Client: The target is a Sphingobacteriaceae transcriptional regulator with an XRE-family helix-turn-helix domain: MKIVYQSTYQLIGNNIKRLRKEQGLSQEELANRCERIDRSKISDIENAKEDFMLSTLLEVCAALDQELSVVCSLPSPKATHE

My starting antibody Fv is: VH: QVQLTESGPGLVAPSQSLSITCTVSGFSLSFNFMHWVRQPPGKGLEWLVVIAVFGDTYYNSALKSRLSISKDNSKSQVFLKMNSLQTDDTAMYYCARDYSLAYWGQGTTLTVSS VL: DIELTQSPATLSVTPGDSVSLSCRASQSIKKEFHWYQQKSHESPRLLIKYASKLNSGIPSRFSGSGSGTDFTLSINSVETEDFGMYFCQQSKGPPRTFGGGTKLEIK

Predicted structure:
Amino acid sequence: MKIVYQSTYQLIGNNIKRLRKEQGLSQEELANRCERIDRSKISDIENAKEDFMLSTLLEVCAALDQELSVVCSLPSPKATHE
Amino acid sequence: QVQLTESGPGLVAPSQSLSITCTVSGFSLSFNFMHWVRQPPGKGLEWLVVIAVFGDTYYNSALKSRLSISKDNSKSQVFLKMNSLQTDDTAMYYCARDYSLAYWGQGTTLTVSS
Amino acid sequence: DIELTQSPATLSVTPGDSVSLSCRASQSIKKEFHWYQQKSHESPRLLIKYASKLNSGIPSRFSGSGSGTDFTLSINSVETEDFGMYFCQQSKGPPRTFGGGTKLEIK
């Protein structure tokens, strides 16, 4: 992976992990929804250890019921109480 | 903007084969799960089959010997074929999108009758 | 196959009442569970996904709860447009299965 993109890959990985956990899925359960991605690949993506193909990311998005734009976006701002 | 539209023959004789098409717009079939679900008149819903993003297919085992699903990404079409039709295959046939079946077509009626 | 048992089969209510619909799975499906509405002569409409997540565009008077085997759909203050059939569906095990439905009808 090119180091200039490490923070972007970590953002994507963190979003995937957050969205997976919101559905109560283990990494293996998410991988089981996928055709070309196993549990270890999910782990590597979540931890920004892999320079994955776009098609890999799109398959994960489909498996999560999420749009690509959501997975690539900064997390929502903290709720304000004001 | 997301639209799914089923079309089929309407009326078919027993023992014949069915071919139903789901035409989609507003999204790419390359990025979504697609399902077929049927509903006999006045009855509940029965899941038939899913085709995944890369084309892998998973069938309801009770019907697997008679069903096939395919898609043509360039035509934005998903196809259901069913062989050896009987009168109890009479139903509304729906296509649906996403792992959670979040989008549904309007359905197309199949009547199997002599 | 994982069986889904919906109860009651029919609920007769007056608009403004609050109701709960039940669905029970024959084995644990964790949160692989979804609720659909179907009005007369219409296709199904996804209401709640993954047991409790409200689908986009669905009124907030609908809510879902449960995990494992016991699931509930709640409708706070039923409106006239809410009458129709309600189906639960599980996506845990192949094949996917639906419950037999609960009819919500006007009293």
């Amino acid at each position: 992976m090119k180091i200039v993109y490490q923070s972007t890959y970590q953002l994507i990985g963190n979003n995937i992990k957050r969205l997976r956990k919101e559905q109560g899925l283990s990494q293996e359960e998410l991988a089981n929804r996928c055709e070309r991605i196993d549990r270890s690949k999910i782990s590597d993506i979540e931890n920004a250890k892999e320079d994955f193909m776009l098609s890999t990311l799109l398959e994960v998005c489909a498996a999560l019921d999420q749009e690509l734009s959501v997975v690539c976006s900064l997390p929502s701002p903290k709720a304000t109480h004001e | 903007q997301v639209q799914l539209t089923e079309s089929g023959p309407g009326l078919v004789a027993p023992s014949q084969s069915l071919s139903i098409t789901c035409t989609v717009s507003g999204f790419s079939l390359s990025f979504n799960f697609m399902h077929w679900v049927r509903q006999p008149p006045g009855k509940g819903l029965e899941w038939l089959v899913v085709i995944a993003v890369f084309g892998d297919t998973y069938y309801n085992s009770a019907l697997k010997s008679r069903l096939s699903i395919s898609k043509d990404n360039s035509k934005s079409q998903v196809f259901l074929k069913m062989n050896s039709l009987q009168t109890d295959d009479t139903a509304m046939y729906y296509c649906a999108r996403d792992y959670s079946l979040a989008y549904w077509g309007q359905g197309t009626t199949l009547t199997v009758s002599s | 196959d994982i069986e889904l048992t919906q109860s009651p089969a029919t609920l007769s209510v007056t608009p403004g009442d609050s109701v709960s619909l039940s669905c029970r799975a024959s084995q644990s499906i964790k949160k692989e569970f979804h609720w659909y509405q179907q009005k007369s002569h219409e296709s199904p409409r996804l209401l709640i996904k993954y047991a409790s997540k409200l689908n986009s565009g669905i009124p907030s008077r609908f809510s879902g709860s449960g995990s494992g085997t016991d699931f509930t759909l709640s409708i706070n203050s039923v409106e006239t447009e809410d009458f129709g059939m309600y189906f639960c569906q599980q996506s845990k095990g192949p094949p996917r299965t639906f419950g037999g439905g609960t009819k919500l009808e006007i009293k």

Where does it sit?

Consultant: On a patch of helices and loops, including the target's Gln23, Arg33, Glu35, Leu58, Ala62 and Asp65. Numbering is sequential along each chain; binder residues carry VH or VL, and all others belong to the target. Every structure and outcome here is computed, not measured. Each variant is compared with the reference, the best design so far.

Client: What does VH Gly55 to Arg do, in CDR-H2?

Consultant: It is computed to be neutral, so the reference stands. Both residues make a backbone hydrogen bond to Glu35, and the new positive side chain adds no salt bridge.

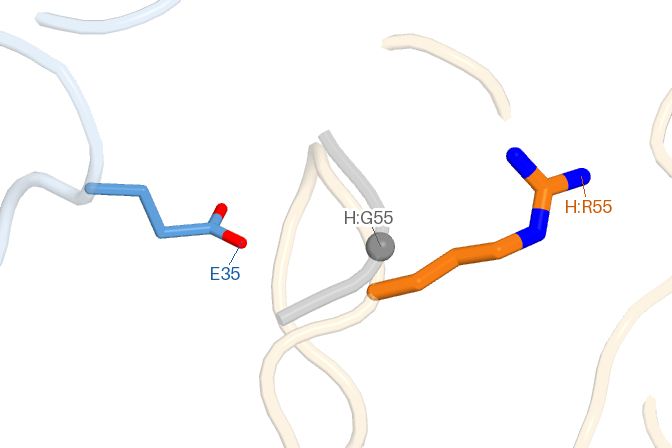
VH Gly55 to Arg near Glu35, with the old side chain gray, the new one orange and target residues blue. The close-ups each come from a single predicted structure, whose polar contacts are dashed; the text counts only contacts that most of the models share.

Client: How about VH Phe31 to His, VL Glu32 to Trp and VL Tyr50 to Gln together?

Consultant: That is computed to be strongly unfavorable, with no reliable pose. In the reference, VH Phe31 rests on Leu58, VL Glu32 forms a salt bridge with Arg33, and VL Tyr50 lies against Gln23 and hydrogen-bonds to Arg33 and Asp65. All are put at risk, so no single substitution can be blamed.

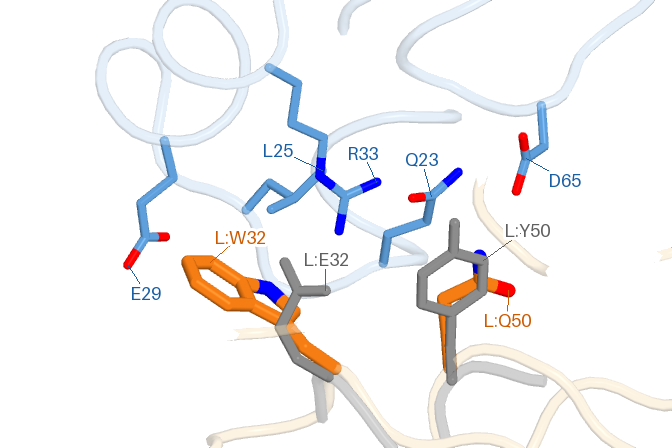
VL Tyr50 to Gln and VL Glu32 to Trp, with Gln23, Arg33 and Asp65.

Client: And VH Tyr99 to Leu, in CDR-H3?

Consultant: The computed effect is negligible, and the reference stays. Leucine still lies against Arg33 and adds contact with Ala63, but the backbone hydrogen bond to Asp65 goes. Gain and loss may cancel.

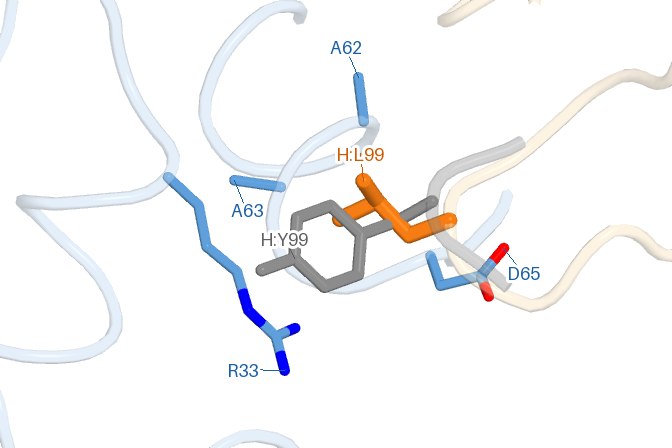
VH Tyr99 to Leu among Arg33, Ala63 and Asp65.

Client: What about VL Lys31 to Leu, in CDR-L1?

Consultant: This is computed to be favorable and becomes the reference. Lysine only grazes Gln23, whereas leucine settles against it. A branched, nonpolar side chain probably covers that surface better than a flexible, charged one.

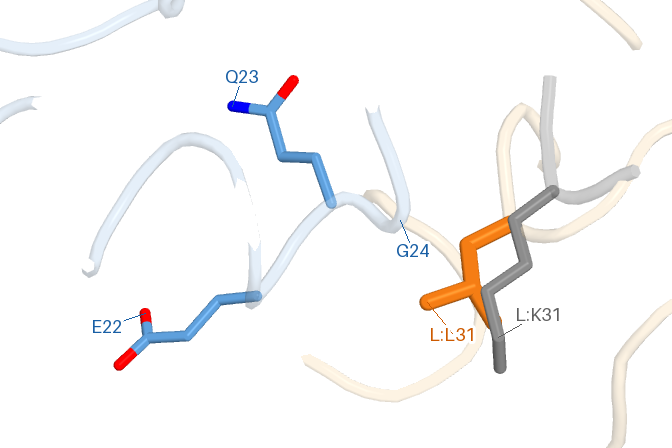
VL Lys31 to Leu beside Glu22, Gln23 and Gly24.

Client: Suppose VL Leu31 then goes to Gln?

Consultant: Glutamine is computed to be unfavorable, so leucine stays. Packing against Gln23 fades to a light brush with Gln23 and Gly24. The two side chains are similar in size, which suggests that shape and nonpolar character matter.

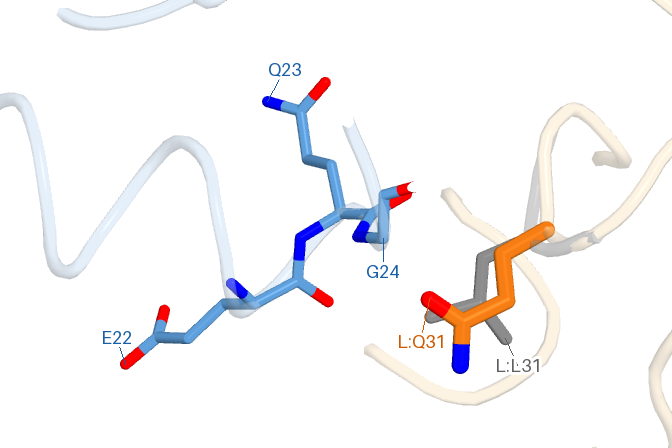
VL Leu31 to Gln beside Glu22, Gln23 and Gly24.

Client: What happens with VH Phe33 to Lys, in CDR-H1?

Consultant: It is computed to be very unfavorable, and no dependable pose emerges. The phenylalanine covers Ala62, a small nonpolar surface where a charged group would probably be costly to bury. The reference keeps its ring.

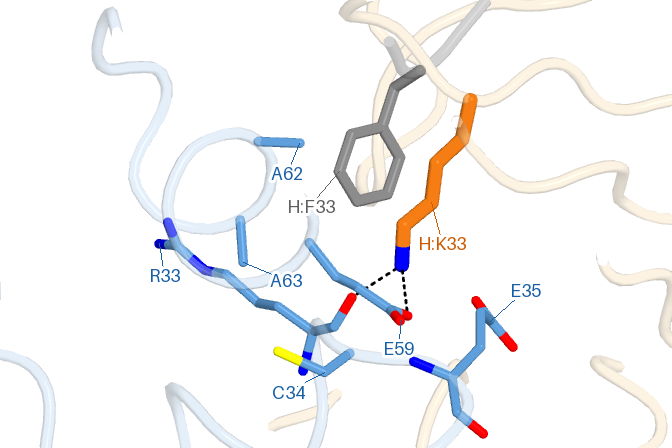
VH Phe33 to Lys, with Arg33, Glu35, Ala62 and Ala63.

Client: And VH Asp56 to Lys, in CDR-H2?

Consultant: The charge reversal is computed to be favorable, giving a new reference. Aspartate puts a negative charge close to Glu35. Lysine keeps the backbone hydrogen bond and packing there without that repulsion, which likely explains the gain, since no salt bridge appears. Elsewhere, VL Leu31 now reaches Gly24 and VL Glu32 meets Leu25.

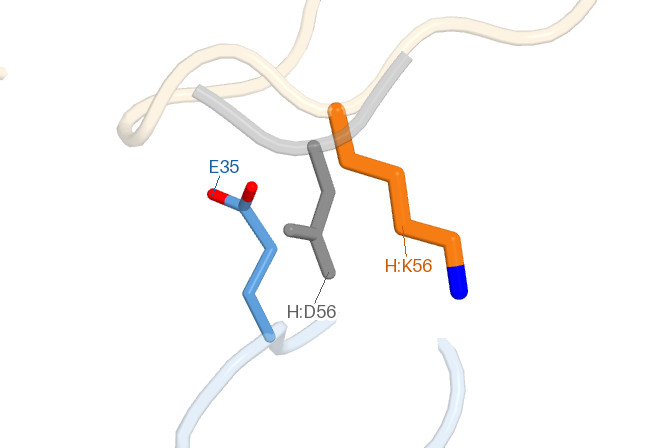
VH Asp56 to Lys next to Glu35.

Client: How does VL Leu31 to Ser fare?

Consultant: It is computed to be unfavorable and is not kept. Serine hardly reaches Gln23 and leaves Gly24, apparently too small and polar to replace leucine. VL Lys30 gains packing with Glu29, but VL Glu32 loses Leu25, and the hydrogen bonds from VL Tyr50 to Arg33 and VH Gly55 to Glu35 disappear.

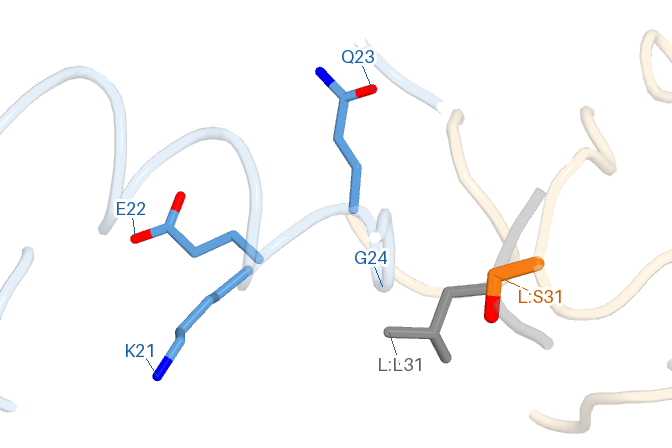
VL Leu31 to Ser beside Glu22, Gln23 and Gly24.

Client: What about VL Glu32 to Asp, in CDR-L1?

Consultant: That is computed to make little difference, so glutamate remains. The shorter acid keeps the salt bridge with Arg33 while losing Leu25. A few other contacts loosen, including the hydrogen bond from VL Tyr50 to Arg33, so the charge pair may matter more than these details.

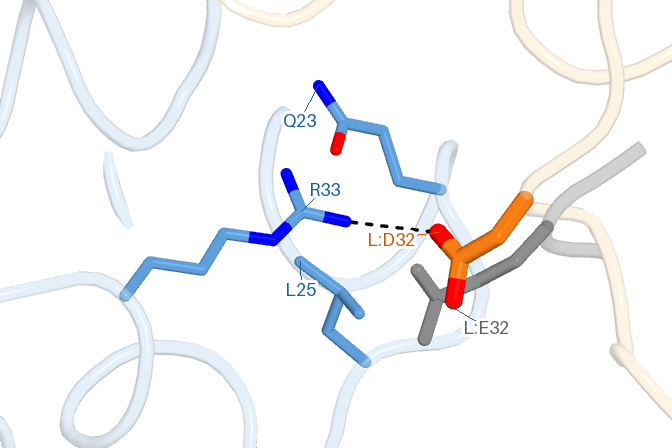
VL Glu32 to Asp, with Gln23, Leu25 and Arg33.

Client: Take VH Phe54 to Val, VH Gly55 to Asn and VH Tyr99 to His together.

Consultant: The set is computed to be heavily unfavorable and is dropped. Valine still touches Glu35 and Glu59 but no longer Arg36, and all the backbone hydrogen bonds from VH positions 53 to 56 to Glu35 vanish. Histidine keeps the tyrosine's contacts and adds a hydrogen bond to Arg33. That points toward the disturbed CDR-H2 loop, without isolating a cause.

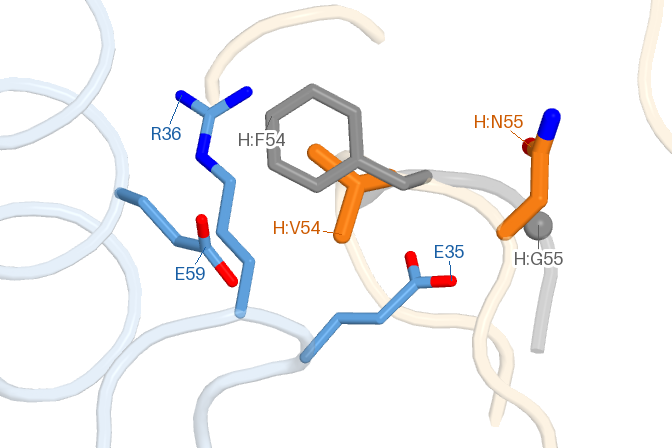
VH Phe54 to Val and VH Gly55 to Asn, with Glu35, Arg36 and Glu59.

Client: And VH Phe33 to Ser?

Consultant: Serine is computed to be unfavorable, leaving the reference unchanged. It makes no lasting target contact. VH Val53 takes up contact with Ala62, and new contacts form with Asn32 and Ala63, but VH Ala52, VH Val53 and VH Phe54 lose interactions with Glu35. The ring may both cover Ala62 and help position CDR-H2.

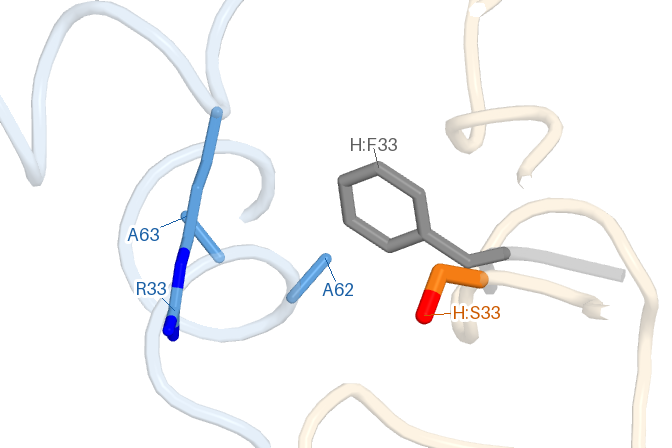
VH Phe33 to Ser near Arg33, Ala62 and Ala63.

Client: What does VL Lys53 to Asn do, in CDR-L2?

Consultant: It is computed to be about even, and lysine stays. A salt bridge with Glu22 gives way to a faint contact. Perhaps this pair is exposed enough that water competes with it and it contributes little.

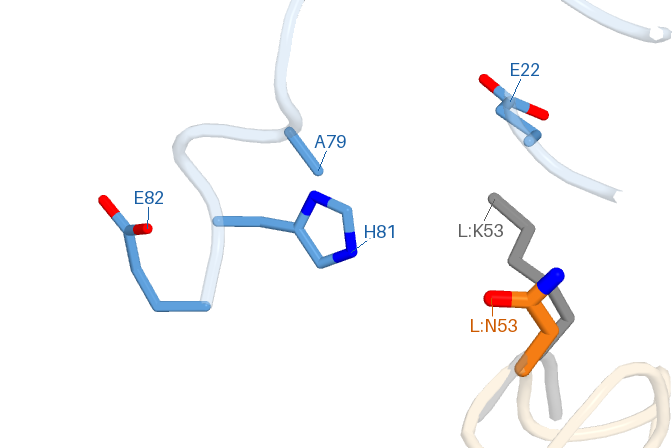
VL Lys53 to Asn, with Glu22, Ala79, His81 and Glu82.

Client: How about combining VH Phe31 to Tyr, VH Ala52 to Arg and VH Lys56 to Arg?

Consultant: Together they are computed to be neutral, so none is adopted. Tyrosine keeps the contact with Leu58. VH Arg52 still touches Glu35, adding packing with Arg33 and a hydrogen bond to the backbone of Asn32, while VH Arg56 adds one to the backbone of Glu35. The contacts do not explain why these additions bring no gain.

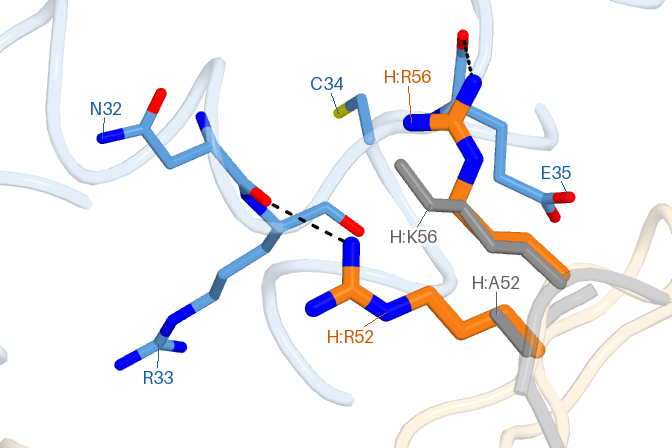
VH Ala52 to Arg and VH Lys56 to Arg, with Asn32, Arg33 and Glu35.

Client: And VH Gly55 to Ser, VH Tyr99 to Asp and VL Glu32 to Asn?

Consultant: This variant is computed to be severely unfavorable, with no trustworthy pose, and is set aside. VL Asn32 lacks the charge that pairs with Arg33, while VH Asp99 replaces a ring against Arg33 with an acid near Asp65. Either could hurt, as could altering the glycine beside Glu35, but the effects cannot be separated.

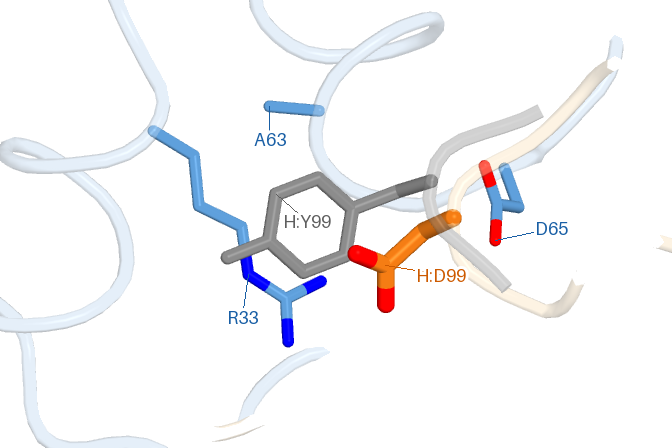
VH Tyr99 to Asp, laid onto the reference's pose, with Arg33, Ala63 and Asp65.

Client: What about VH Phe31 to Ile, VH Phe54 to Trp and VL Leu31 to Val?

Consultant: The combination is computed to be unfavorable, so the reference holds. Isoleucine still meets Leu58. Tryptophan keeps the contacts with Glu35 and Arg36, trading packing against Glu59 for a hydrogen bond. Valine keeps Gln23 but loses Gly24, and VL Glu32 leaves Leu25. Thinner packing may be responsible, though no substitution is isolated.

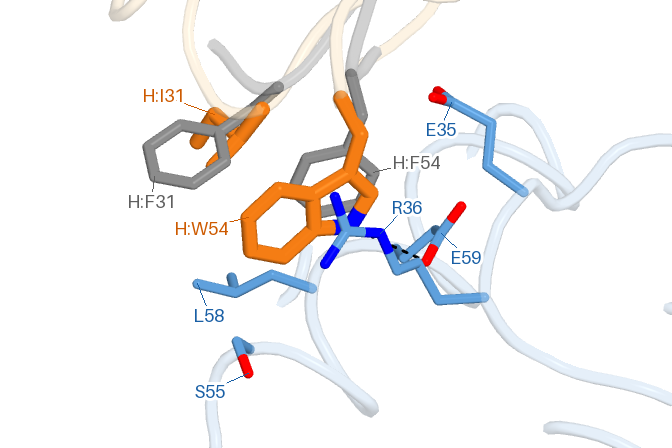
VH Phe54 to Trp and VH Phe31 to Ile, with Glu35, Arg36, Leu58 and Glu59.

Client: And VH Val53 to Ile, VH Tyr99 to Phe and VL Pro94 to Tyr?

Consultant: These are computed to be favorable, and all three enter the reference. Isoleucine exchanges a backbone hydrogen bond to Glu35 for packing against Glu59 and Ala62. Phenylalanine preserves the tyrosine's contacts with Arg33 and Asp65, suggesting the hydroxyl is dispensable. VL position 94, in CDR-L3, has no stable target contact before or after. The added packing is a plausible explanation, but the credit belongs to the group.

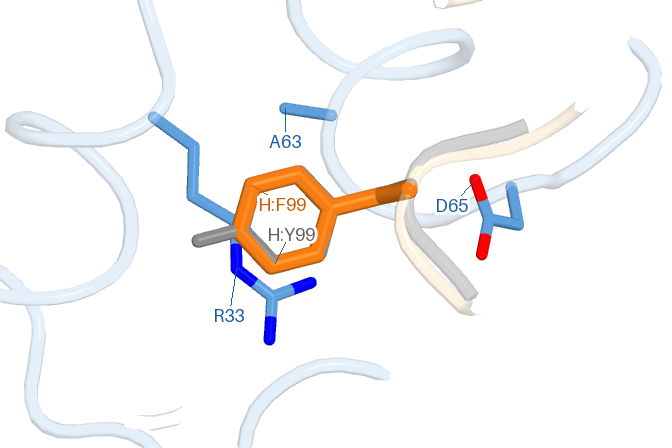
VH Tyr99 to Phe among Arg33, Ala63 and Asp65.

Client: Which design is best overall?

Consultant: That one, computed to be far more favorable than the start, with a confidently predicted interface. It carries VH Ile53, VH Lys56, VH Phe99, VL Leu31 and VL Tyr94: VH: QVQLTESGPGLVAPSQSLSITCTVSGFSLSFNFMHWVRQPPGKGLEWLVVIAIFGKTYYNSALKSRLSISKDNSKSQVFLKMNSLQTDDTAMYYCARDFSLAYWGQGTTLTVSS VL: DIELTQSPATLSVTPGDSVSLSCRASQSIKLEFHWYQQKSHESPRLLIKYASKLNSGIPSRFSGSGSGTDFTLSINSVETEDFGMYFCQQSKGYPRTFGGGTKLEIK

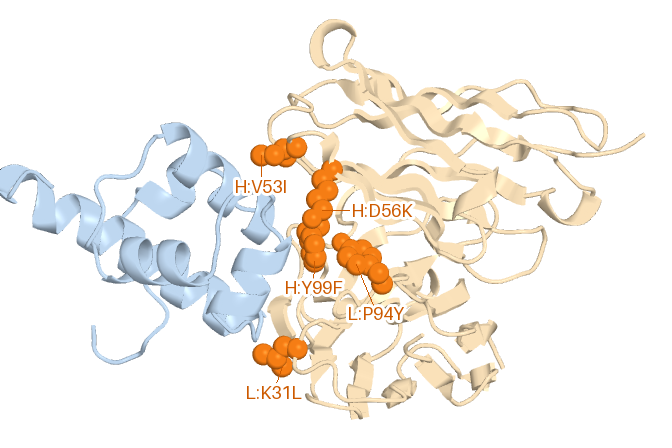
The final complex, target pale blue and binder pale orange, with side chains that differ from the start as orange spheres.

Client: So what does this target want from a binder?

Consultant: The predictions favor nonpolar packing surrounded by compatible charges. They favor VH Phe33 over Ala62 and VL Leu31 against Gln23 and Gly24, and disfavor the polar replacements tried at both. Around Glu35, they favor intact CDR-H2 backbone hydrogen bonds and lysine rather than aspartate at VH position 56.

The best model also places VH Phe31 on Leu58, VH Ile53 against Glu59 and Ala62, and VH Phe54 across Glu35, Arg36 and Glu59. Arg33 meets a ring or leucine at VH position 99, an acid of either length at VL position 32, and VL Tyr50. VH Ser100 hydrogen-bonds to Asp65, while VL Lys30 and VL Lys92 pair with Glu29, though none of these three is varied.

The predictions argue against combinations that remove the acid facing Arg33 or loosen the loop on Glu35, and against assuming that more hydrogen bonds make a better design.